User: A helical tyrosine, its ring lying against the starting minibinder, stands out in this site on Sigma-W factor from Gammaproteobacteria.

Target: METDEELVRRALKGGNHHYGVLIQRYADYLFGLGMRLTAGNRELAEDISQQSFLKSYSYLKSFDSRKTYKYWLTGIAVNCFKDMIKKEQKYTDLEAGNEPSYVPQLEGNTGFFCLIKPLTEDEKILFTLKYIYDYQVSDLADFLDLKPGTVKSKISRALEKLK

Starting binder: SKREEIIKELEETIELMPDFINIFSELAEALGGKDPEVEYNFERFIRFFIKQIKRLEIELKKALLQ

Folding the sequences together gives this model.
């Protein structure tokens, strides 16, 4: 079984099916991440996942092998989420008085989505990546382009809201 | 400009679609033909591309009316 780094190397040399293996390997991971960040919005989670692979493909030559492909892909997905939240805010502002498109209610046992509901978007990202995906403060600081102290402060505030 | 940004994104999306069709076609061949998981992910990407193109065409039309 080929490593992620080997698949990237071969994909850069024109191996299209090697990039396809990366998609197959990480599709469920990215969808699950998107579902958690969007509190169960399936349409947005699909968009995050697919956009992340498009960007990963387009910028594959920029992959920094000092970090895992999964780490790098996760950073791309976080940025995709933030960009989509900005678009949602923009459309809501432009169409004040109109409800957004109907979004199906979350099904069943999704207590995590209810738990993080009072958190801001940055707090959702930080809490999810830290406690669900075990990223360290330095990783989170890198993903969000924040100082470690700011990351610790935001996590502390998120934990206070969950009491 | 806003119009130029929308056109650039539309062109990039259209250019990437054949690449992803080839990625999935070559993956399916490497796996010996049809694979339900590969087909499922391929369909997700095709729907995403169509959705993105439709969204960008709407945004472009709005930008041209300003």
């Amino acid at each position: 079984m080929e490593t992620d780094e080997e698949l990237v190397r071969r994909a850069l040399k024109g191996g299209n099916h090697h990039y396809g293996v990366l998609i197959q390997r990480y599709a469920d991971y990215l969808f699950g991440l998107g579902m958690r960040l969007t509190a169960g919005n399936r349409e947005l989670a699909e968009d995050i996942s697919q956009q992340s692979f498009l960007k990963s493909y387009s910028y594959l030559k920029s992959f920094d092998s000092r970090k895992t492909y999964k780490y790098w892909l996760t950073g791309i997905a976080v940025n995709c989420f933030k960009d989509m939240i900005k678009k949602e805010q923009k459309y809501t502002d432009l169409e004040a008085g109109n409800e957004p498109s109907y979004v199906p209610q979350l099904e069943g046992n999704t207590g995590f989505f209810c738990l993080i509901k009072p958190l801001t978007e940055d707090e959702k990202i930080l809490f999810t990546l830290k406690y669900i995906y075990d990223y360290q403060v330095s990783d989170l600081a890198d993903f969000l382009d924040l100082k470690p102290g700011t990351v610790k402060s935001k996590i502390s505030r998120a934990l206070e809201k969950l009491k | 400009s806003k119009r130029e940004e929308i056109i650039k994104e539309l062109e990039e999306t259209i250019e990437l679609m054949p690449d992803f069709i080839n990625i999935f076609s070559e993956l399916a061949e490497a796996l010996g033909g049809k694979d339900p998981e590969v087909e499922y992910n391929f369909e997700r990407f095709i729907r995403f591309f169509i959705k993105q193109i439709k969204r960008l065409e709407i945004e472009l039309k709005k930008a041209l009316l300003q």

How are the candidates judged?

Model: Every structure and outcome comes from computational prediction, with nothing measured in a lab. Each candidate is compared with the current lead. Substituted residues are the binder's, and the partners they touch, such as that tyrosine, Y57, are the target's.

User: Binder V38 rests against target Q24. Does V38T leave the target bound more firmly?

Model: No, far less firmly in the prediction. No reliable pose emerges, but a hydroxyl may suit this spot less than a methyl.

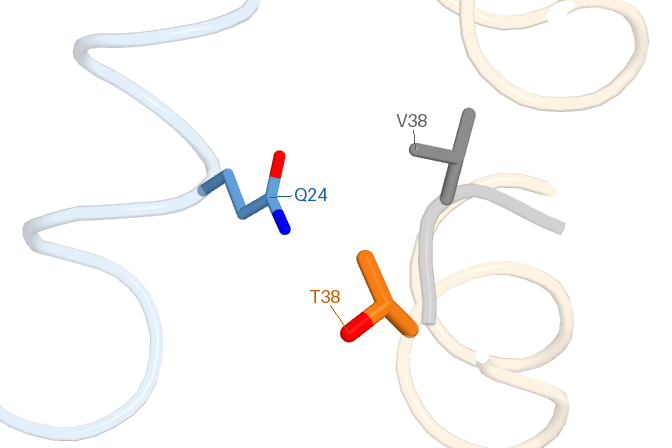
V38T near target Q24, with the old side chain gray, the new one orange and target residues blue. These views use one predicted model apiece and draw its polar contacts as dashes; only those that persist from model to model count as bonds in the text.

User: L16 touches target L54 and Y57, D19 touches Y57, N41 hydrogen-bonds to Q24, and K62 has no steady partner. With L16E, D19Y, N41G and K62Y, would binding get stronger?

Model: No, it is predicted to weaken greatly, with no dependable pose. Charge at position 16 or a helix-loosening glycine could contribute.

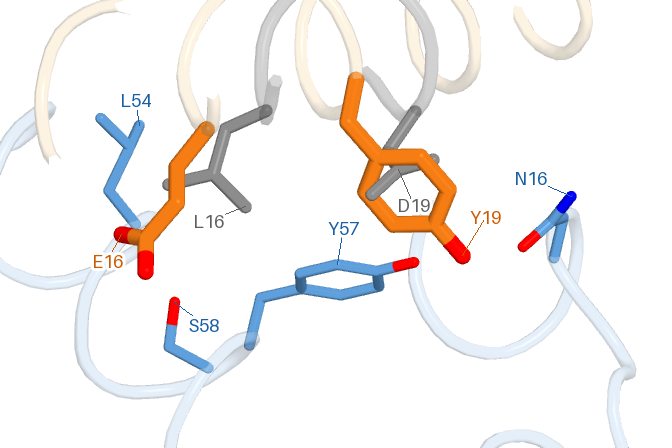
D19Y and L16E, overlaid on the earlier pose, near target L54 and Y57.

User: Explain what N41L and F48I do. N41 bonds to target Q24, while F48 covers D47, Q50, Q51 and L54.

Model: They enhance predicted binding, making this the current lead. L41 grazes I23, Q24 and A27, and I48 keeps the old partners except L54. Leucine may suit that partly nonpolar patch, though neither substitution is isolated.

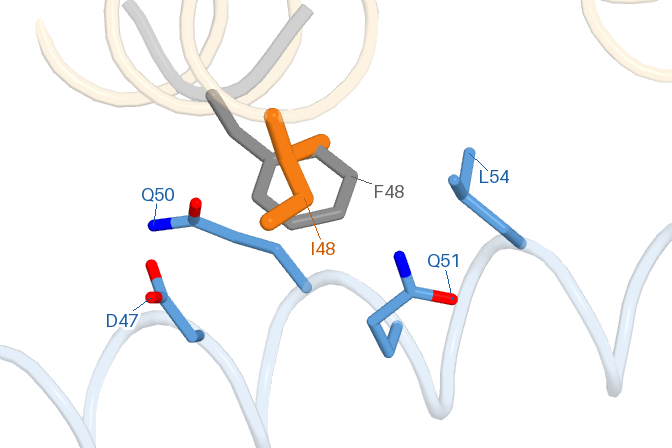
F48I beside target D47, Q50, Q51 and L54.

User: What do N22E, L27Q, I48F and R55Q do? N22 grazes target N16, L27 meets G20 and Q24, I48 meets D47, Q50 and Q51, and R55 meets K87 and Y91.

Model: They weaken modelled binding. Without a trustworthy pose, the contacts cannot explain why.

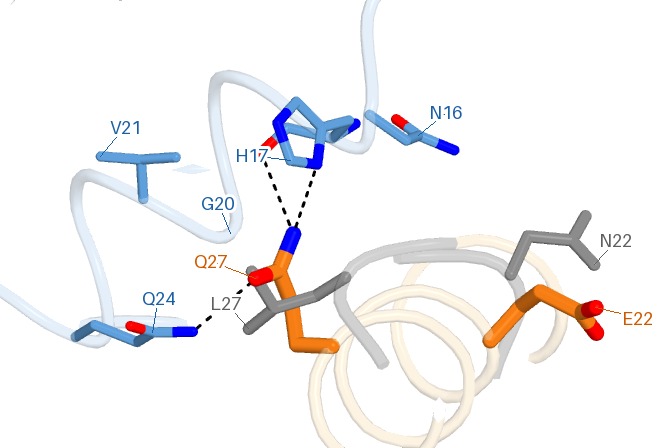
L27Q and N22E near target N16, G20 and Q24.

User: E12 lacks a steady partner, L27 touches target G20 and Q24, E37 hydrogen-bonds to Q24, and F49 touches L54. Do E12K, L27Q, E37L and F49A give a firmer hold?

Model: Yes, a far firmer one is predicted, and this becomes the current lead. The pose shifts: K12 hydrogen-bonds to the S58 backbone, Q27 touches G20, L37 meets D28 and P104, and A49 grazes Q50. Binder E9 also gains a bond to target Y59. Removing a bulky ring may let the helices settle differently, but no substitution earns the credit alone.

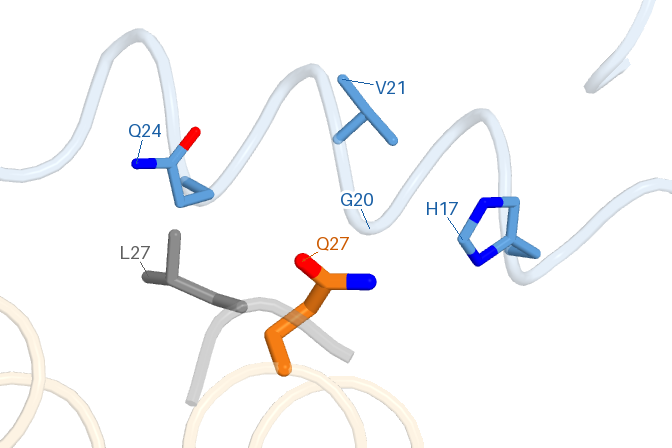
L27Q near target G20 and Q24, with the old binder overlaid on the new pose.

User: E9 bonds to target Y59, M17 touches L54, D19 grazes N16 and Y57, and L41 lies against A27 and F31. Would E9L, M17L, D19L and L41R strengthen binding?

Model: No, computed binding would weaken sharply, leaving the pose uncertain. Losing the Y59 bond or putting charge on a nonpolar patch may be responsible.

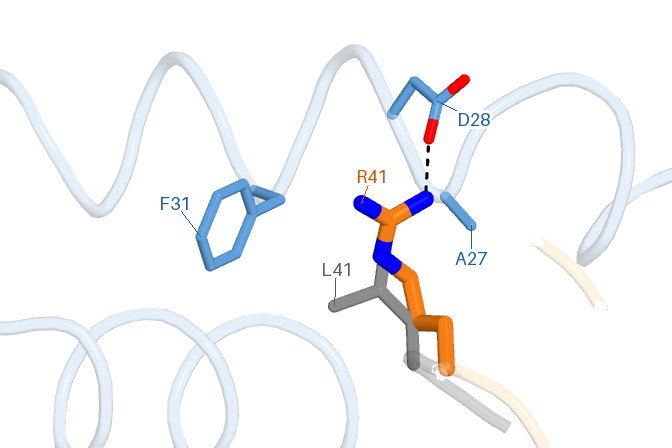
L41R near target A27, D28 and F31.

User: Explain what A30I does, at a first-helix position without steady contact.

Model: It enhances predicted binding and joins the current lead. I30 only brushes target H17, so the contacts explain little; added nonpolar surface may help.

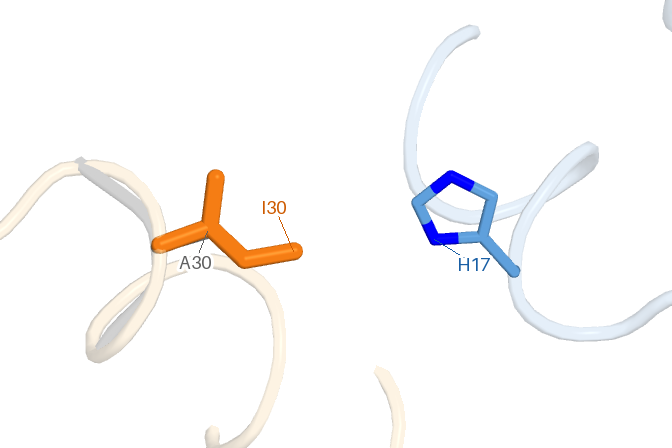
A30I beside target H17.

User: L37, on the second helix, leans on target D28. What does L37A do?

Model: It greatly weakens modelled binding. A37 has no steady partner, and binder V38 loses target A27, suggesting that leucine's reach helps seat this helix.

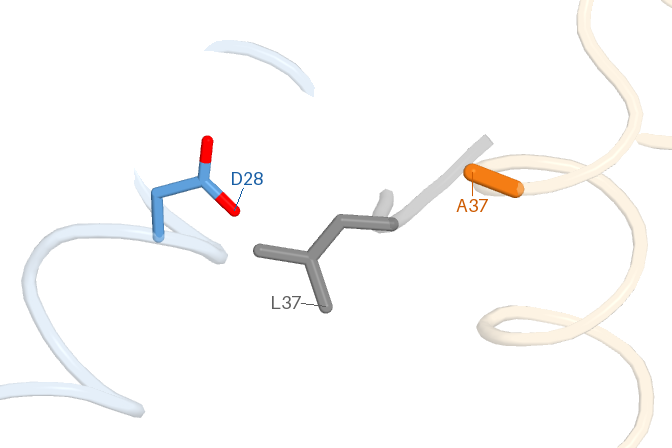
L37A beside target D28.

User: F24 sits against target I23. Does F24Y leave the target bound more firmly?

Model: No, far less firmly, by prediction. Y24 touches I23 and Q50, while binder F20 loses Q50. The added hydroxyl may be costly to bury or may crowd its neighbor.

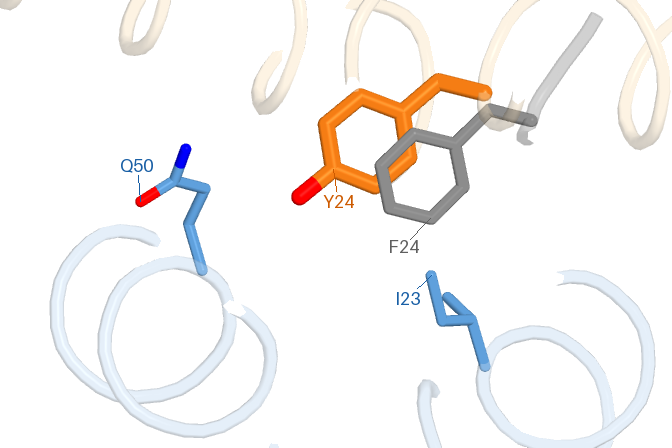
F24Y beside target I23 and Q50.

User: F24 touches target I23, I30 brushes H17, L31 meets Q24, and F45 spans E46, S49, Q50 and F53. Would F24A, I30V, L31Y and F45N strengthen binding?

Model: No, a steep weakening is predicted, without a credible pose. Removing both phenylalanine rings probably hollows out the interface.

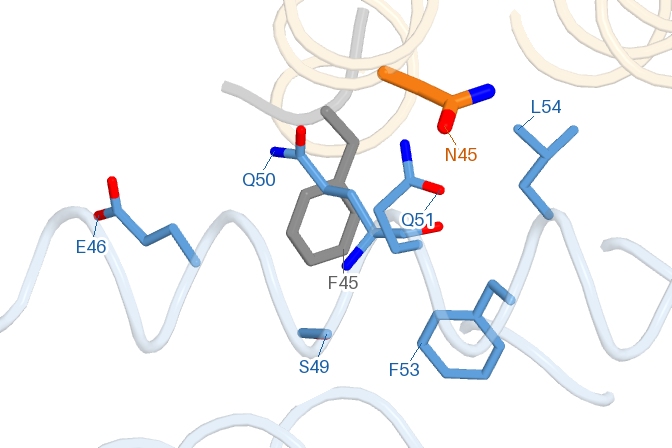
F45N near target E46, S49, Q50 and F53.

User: Explain what F24I, E26D, L41A and F45M do. F24 and F45 have those same partners, E26 has no steady one, and L41 covers target A27 and F31.

Model: They severely impair computed binding. I24 only skims I23 and Q50, D26 and A41 make no lasting contact, and M45 has a backbone hydrogen bond with Q50. Lost packing at several positions is the likely cost.

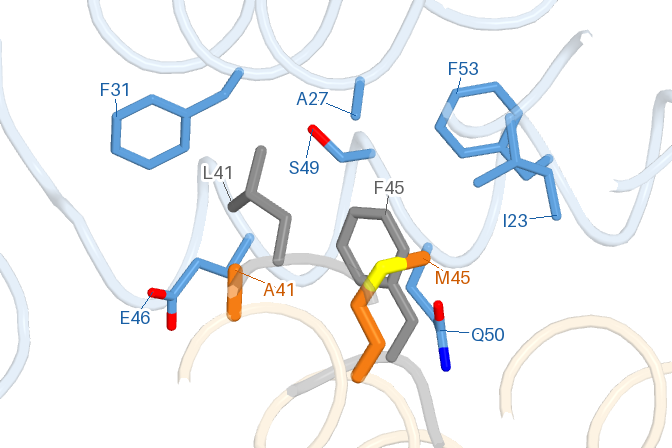
F45M and L41A near target A27, F31, Q50 and F53.

User: What do E9T, L16K, L31A and F45L do? E9 bonds to target Y59, L16 touches Y57 and S58, L31 meets Q24, and F45 lies by Q50 and F53.

Model: They greatly weaken predicted binding. The pose is unresolved, though smaller side chains and charge at position 16 plausibly erode packing.

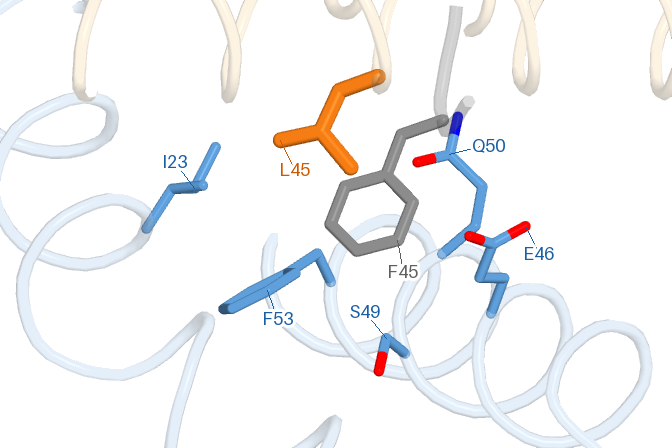
F45L near target E46, S49, Q50 and F53.

User: E26 lacks a regular partner, and L41 rests on target A27 and F31. Do E26I and L41R give a firmer hold?

Model: No, the modelled hold is far looser. I26 remains unengaged, while R41 keeps A27 and forms a salt bridge with D28 but leaves F31. The charge pair may be a poor trade for nonpolar packing, though E26I could contribute.

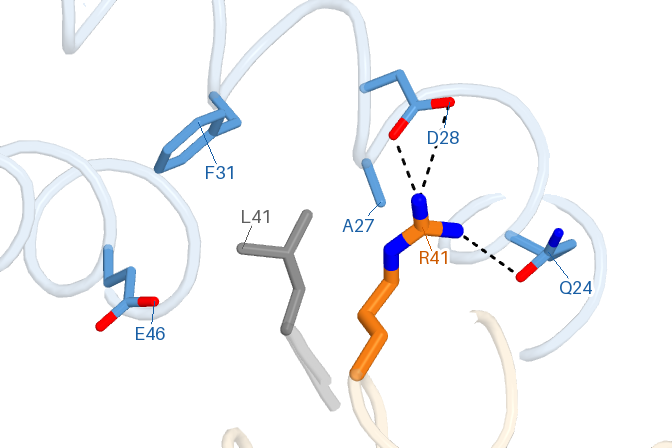
L41R near target A27, D28 and F31.

User: L16 lies against target Y57 and S58, and V38 against A27. With L16D and V38T, would binding get stronger?

Model: No, it is expected to weaken sharply. D16 touches Y57 and hydrogen-bonds to S58, T38 merely grazes D28, and binder L41 loses target A27. Both positions may prefer nonpolar side chains.

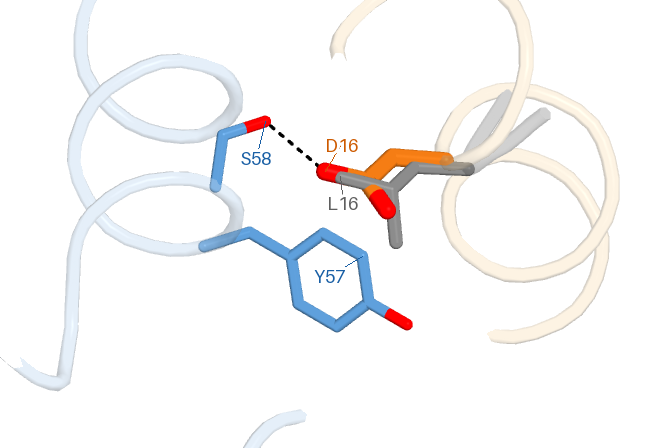
L16D beside target Y57 and S58.

User: Explain what E9R, K12Y, F20Y and V38F do. E9 bonds to target Y59 and K12 to the S58 backbone; F20 spans Q50, F53, L54 and Y57, and V38 touches A27.

Model: They heavily impair predicted binding. R9 rests on Y59 and Y12 brushes S58, without the old hydrogen bonds. Y20 bonds to the backbone of Q50 and L54, while F38 skims Q24, A27 and D28. Binder L41 loses target A27 and F31, so the added bulk may pry the second helix away.

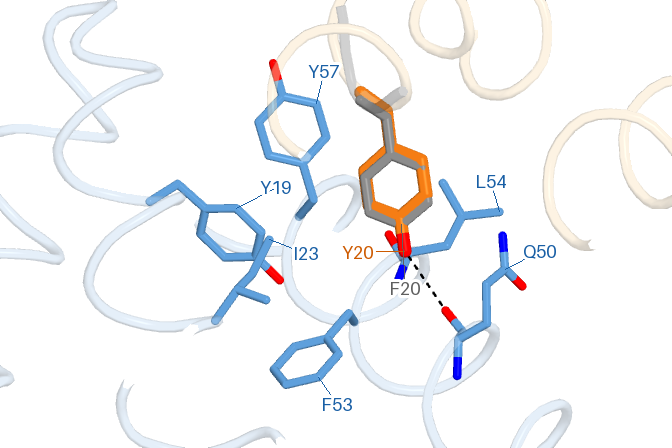
F20Y among target Q50, F53, L54 and Y57.

User: What does L16D do alone, replacing the leucine against target Y57 and S58?

Model: It greatly weakens computed binding. D16 again touches Y57 and bonds to S58, while binder Q52 loses its bond to target Q50. A hydrogen bond apparently cannot repay the loss of leucine's nonpolar cover on the tyrosine.

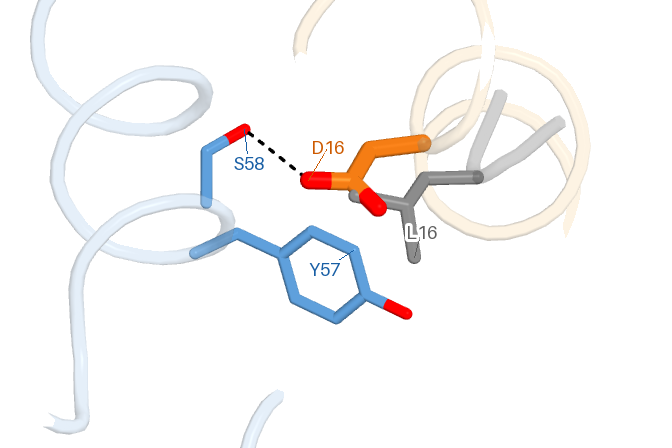
L16D next to target Y57 and S58.

User: F20 nestles among target Q50, F53, L54 and Y57, and Q52 hydrogen-bonds to Q50 and Q51. Do F20L and Q52N leave the target bound more firmly?

Model: No, far less firmly in the model. L20 retains only L54, and N52 just brushes Q51. Both replacements keep similar chemistry but seem too short to reach the old partners.

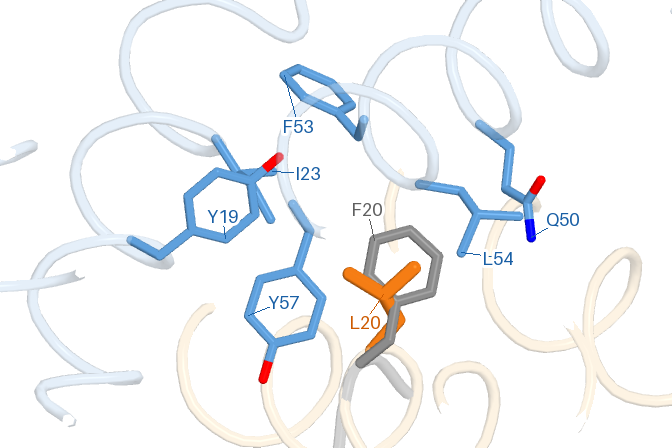
F20L near target Q50, F53, L54 and Y57.

User: P36 and A63 lack steady partners, F42 meets target I23 and Q24, and Q52 bonds to Q50 and Q51. Would P36A, F42L, Q52L and A63V strengthen binding?

Model: No, predicted binding would fall steeply. A36 and V63 stay unengaged, L42 grazes I23, and L52 skims Q50, Q51 and L54. Losing the ring's packing and glutamine's hydrogen bonds probably matters, though their shares are unclear.

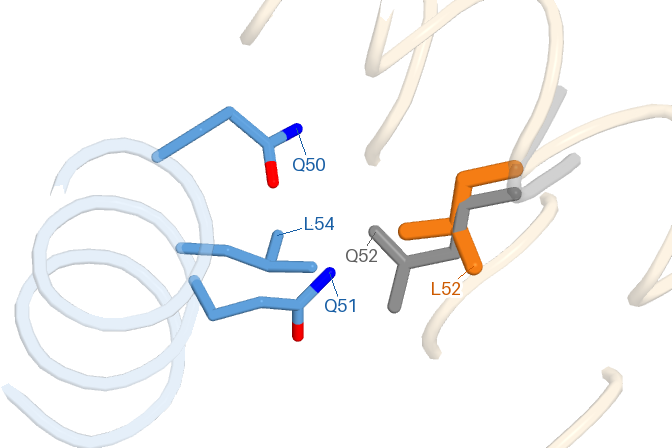
Q52L near target Q50, Q51 and L54.

User: I48 sits against target E46, D47 and Q50. Explain what I48K does.

Model: It leaves modelled binding about unchanged, so the current lead keeps isoleucine. K48 retains those partners and adds salt bridges with E43, E46 and D47. The cost of stripping water from the charges may cancel their attraction.

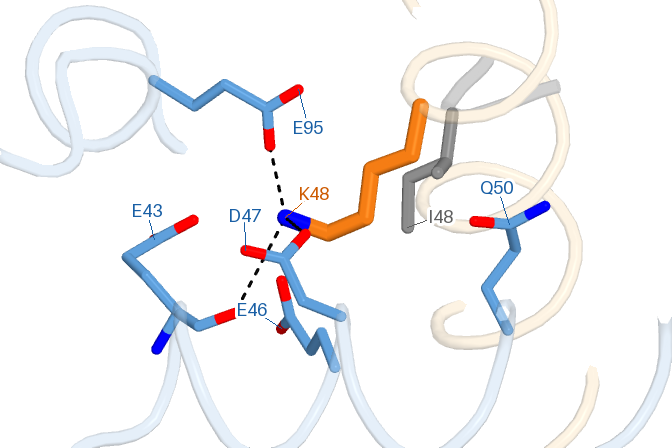
I48K near target E43, E46, D47 and Q50.

User: Which design comes out best overall?

Model: The one carrying E12K, L27Q, A30I, E37L, N41L, F48I and F49A, predicted to bind far better than the start, with a confidently modelled interface.

Final binder: SKREEIIKELEKTIELMPDFINIFSEQAEILGGKDPLVEYLFERFIRIAIKQIKRLEIELKKALLQ

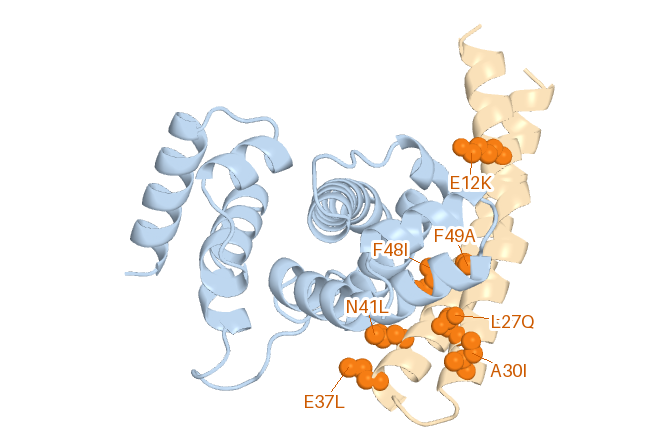
The whole final complex, with the target pale blue, the binder pale orange and side chains that differ from the start as orange spheres.

User: What does this target want from a binder?

Model: The predictions favor a broad nonpolar face across both helices. Binder phenylalanines form its center: F20 against target Q50, F53, L54 and Y57, F45 against E46, S49, Q50 and F53, and F24 and F42 against I23. Around them, aliphatic side chains appear preferred, with binder L16 on target Y57, L37 on D28, V38 on A27, and L41 on A27 and F31, plus isoleucine at position 30. Single substitutions support the choices at 16, 24, 30 and 37; the rest are inferred from combined changes.

At the rim, the favored design has hydrogen-bonding side chains at binder positions 9, 12, 40 and 52, and pairs R44 with target E46. Position 48 accepts isoleucine or lysine. The predictions argue against charge at 16 or 41, hydroxyls at 24 or 38, and shrinking L37 or the central rings. New salt bridges and hydrogen bonds look like poor replacements for close packing here.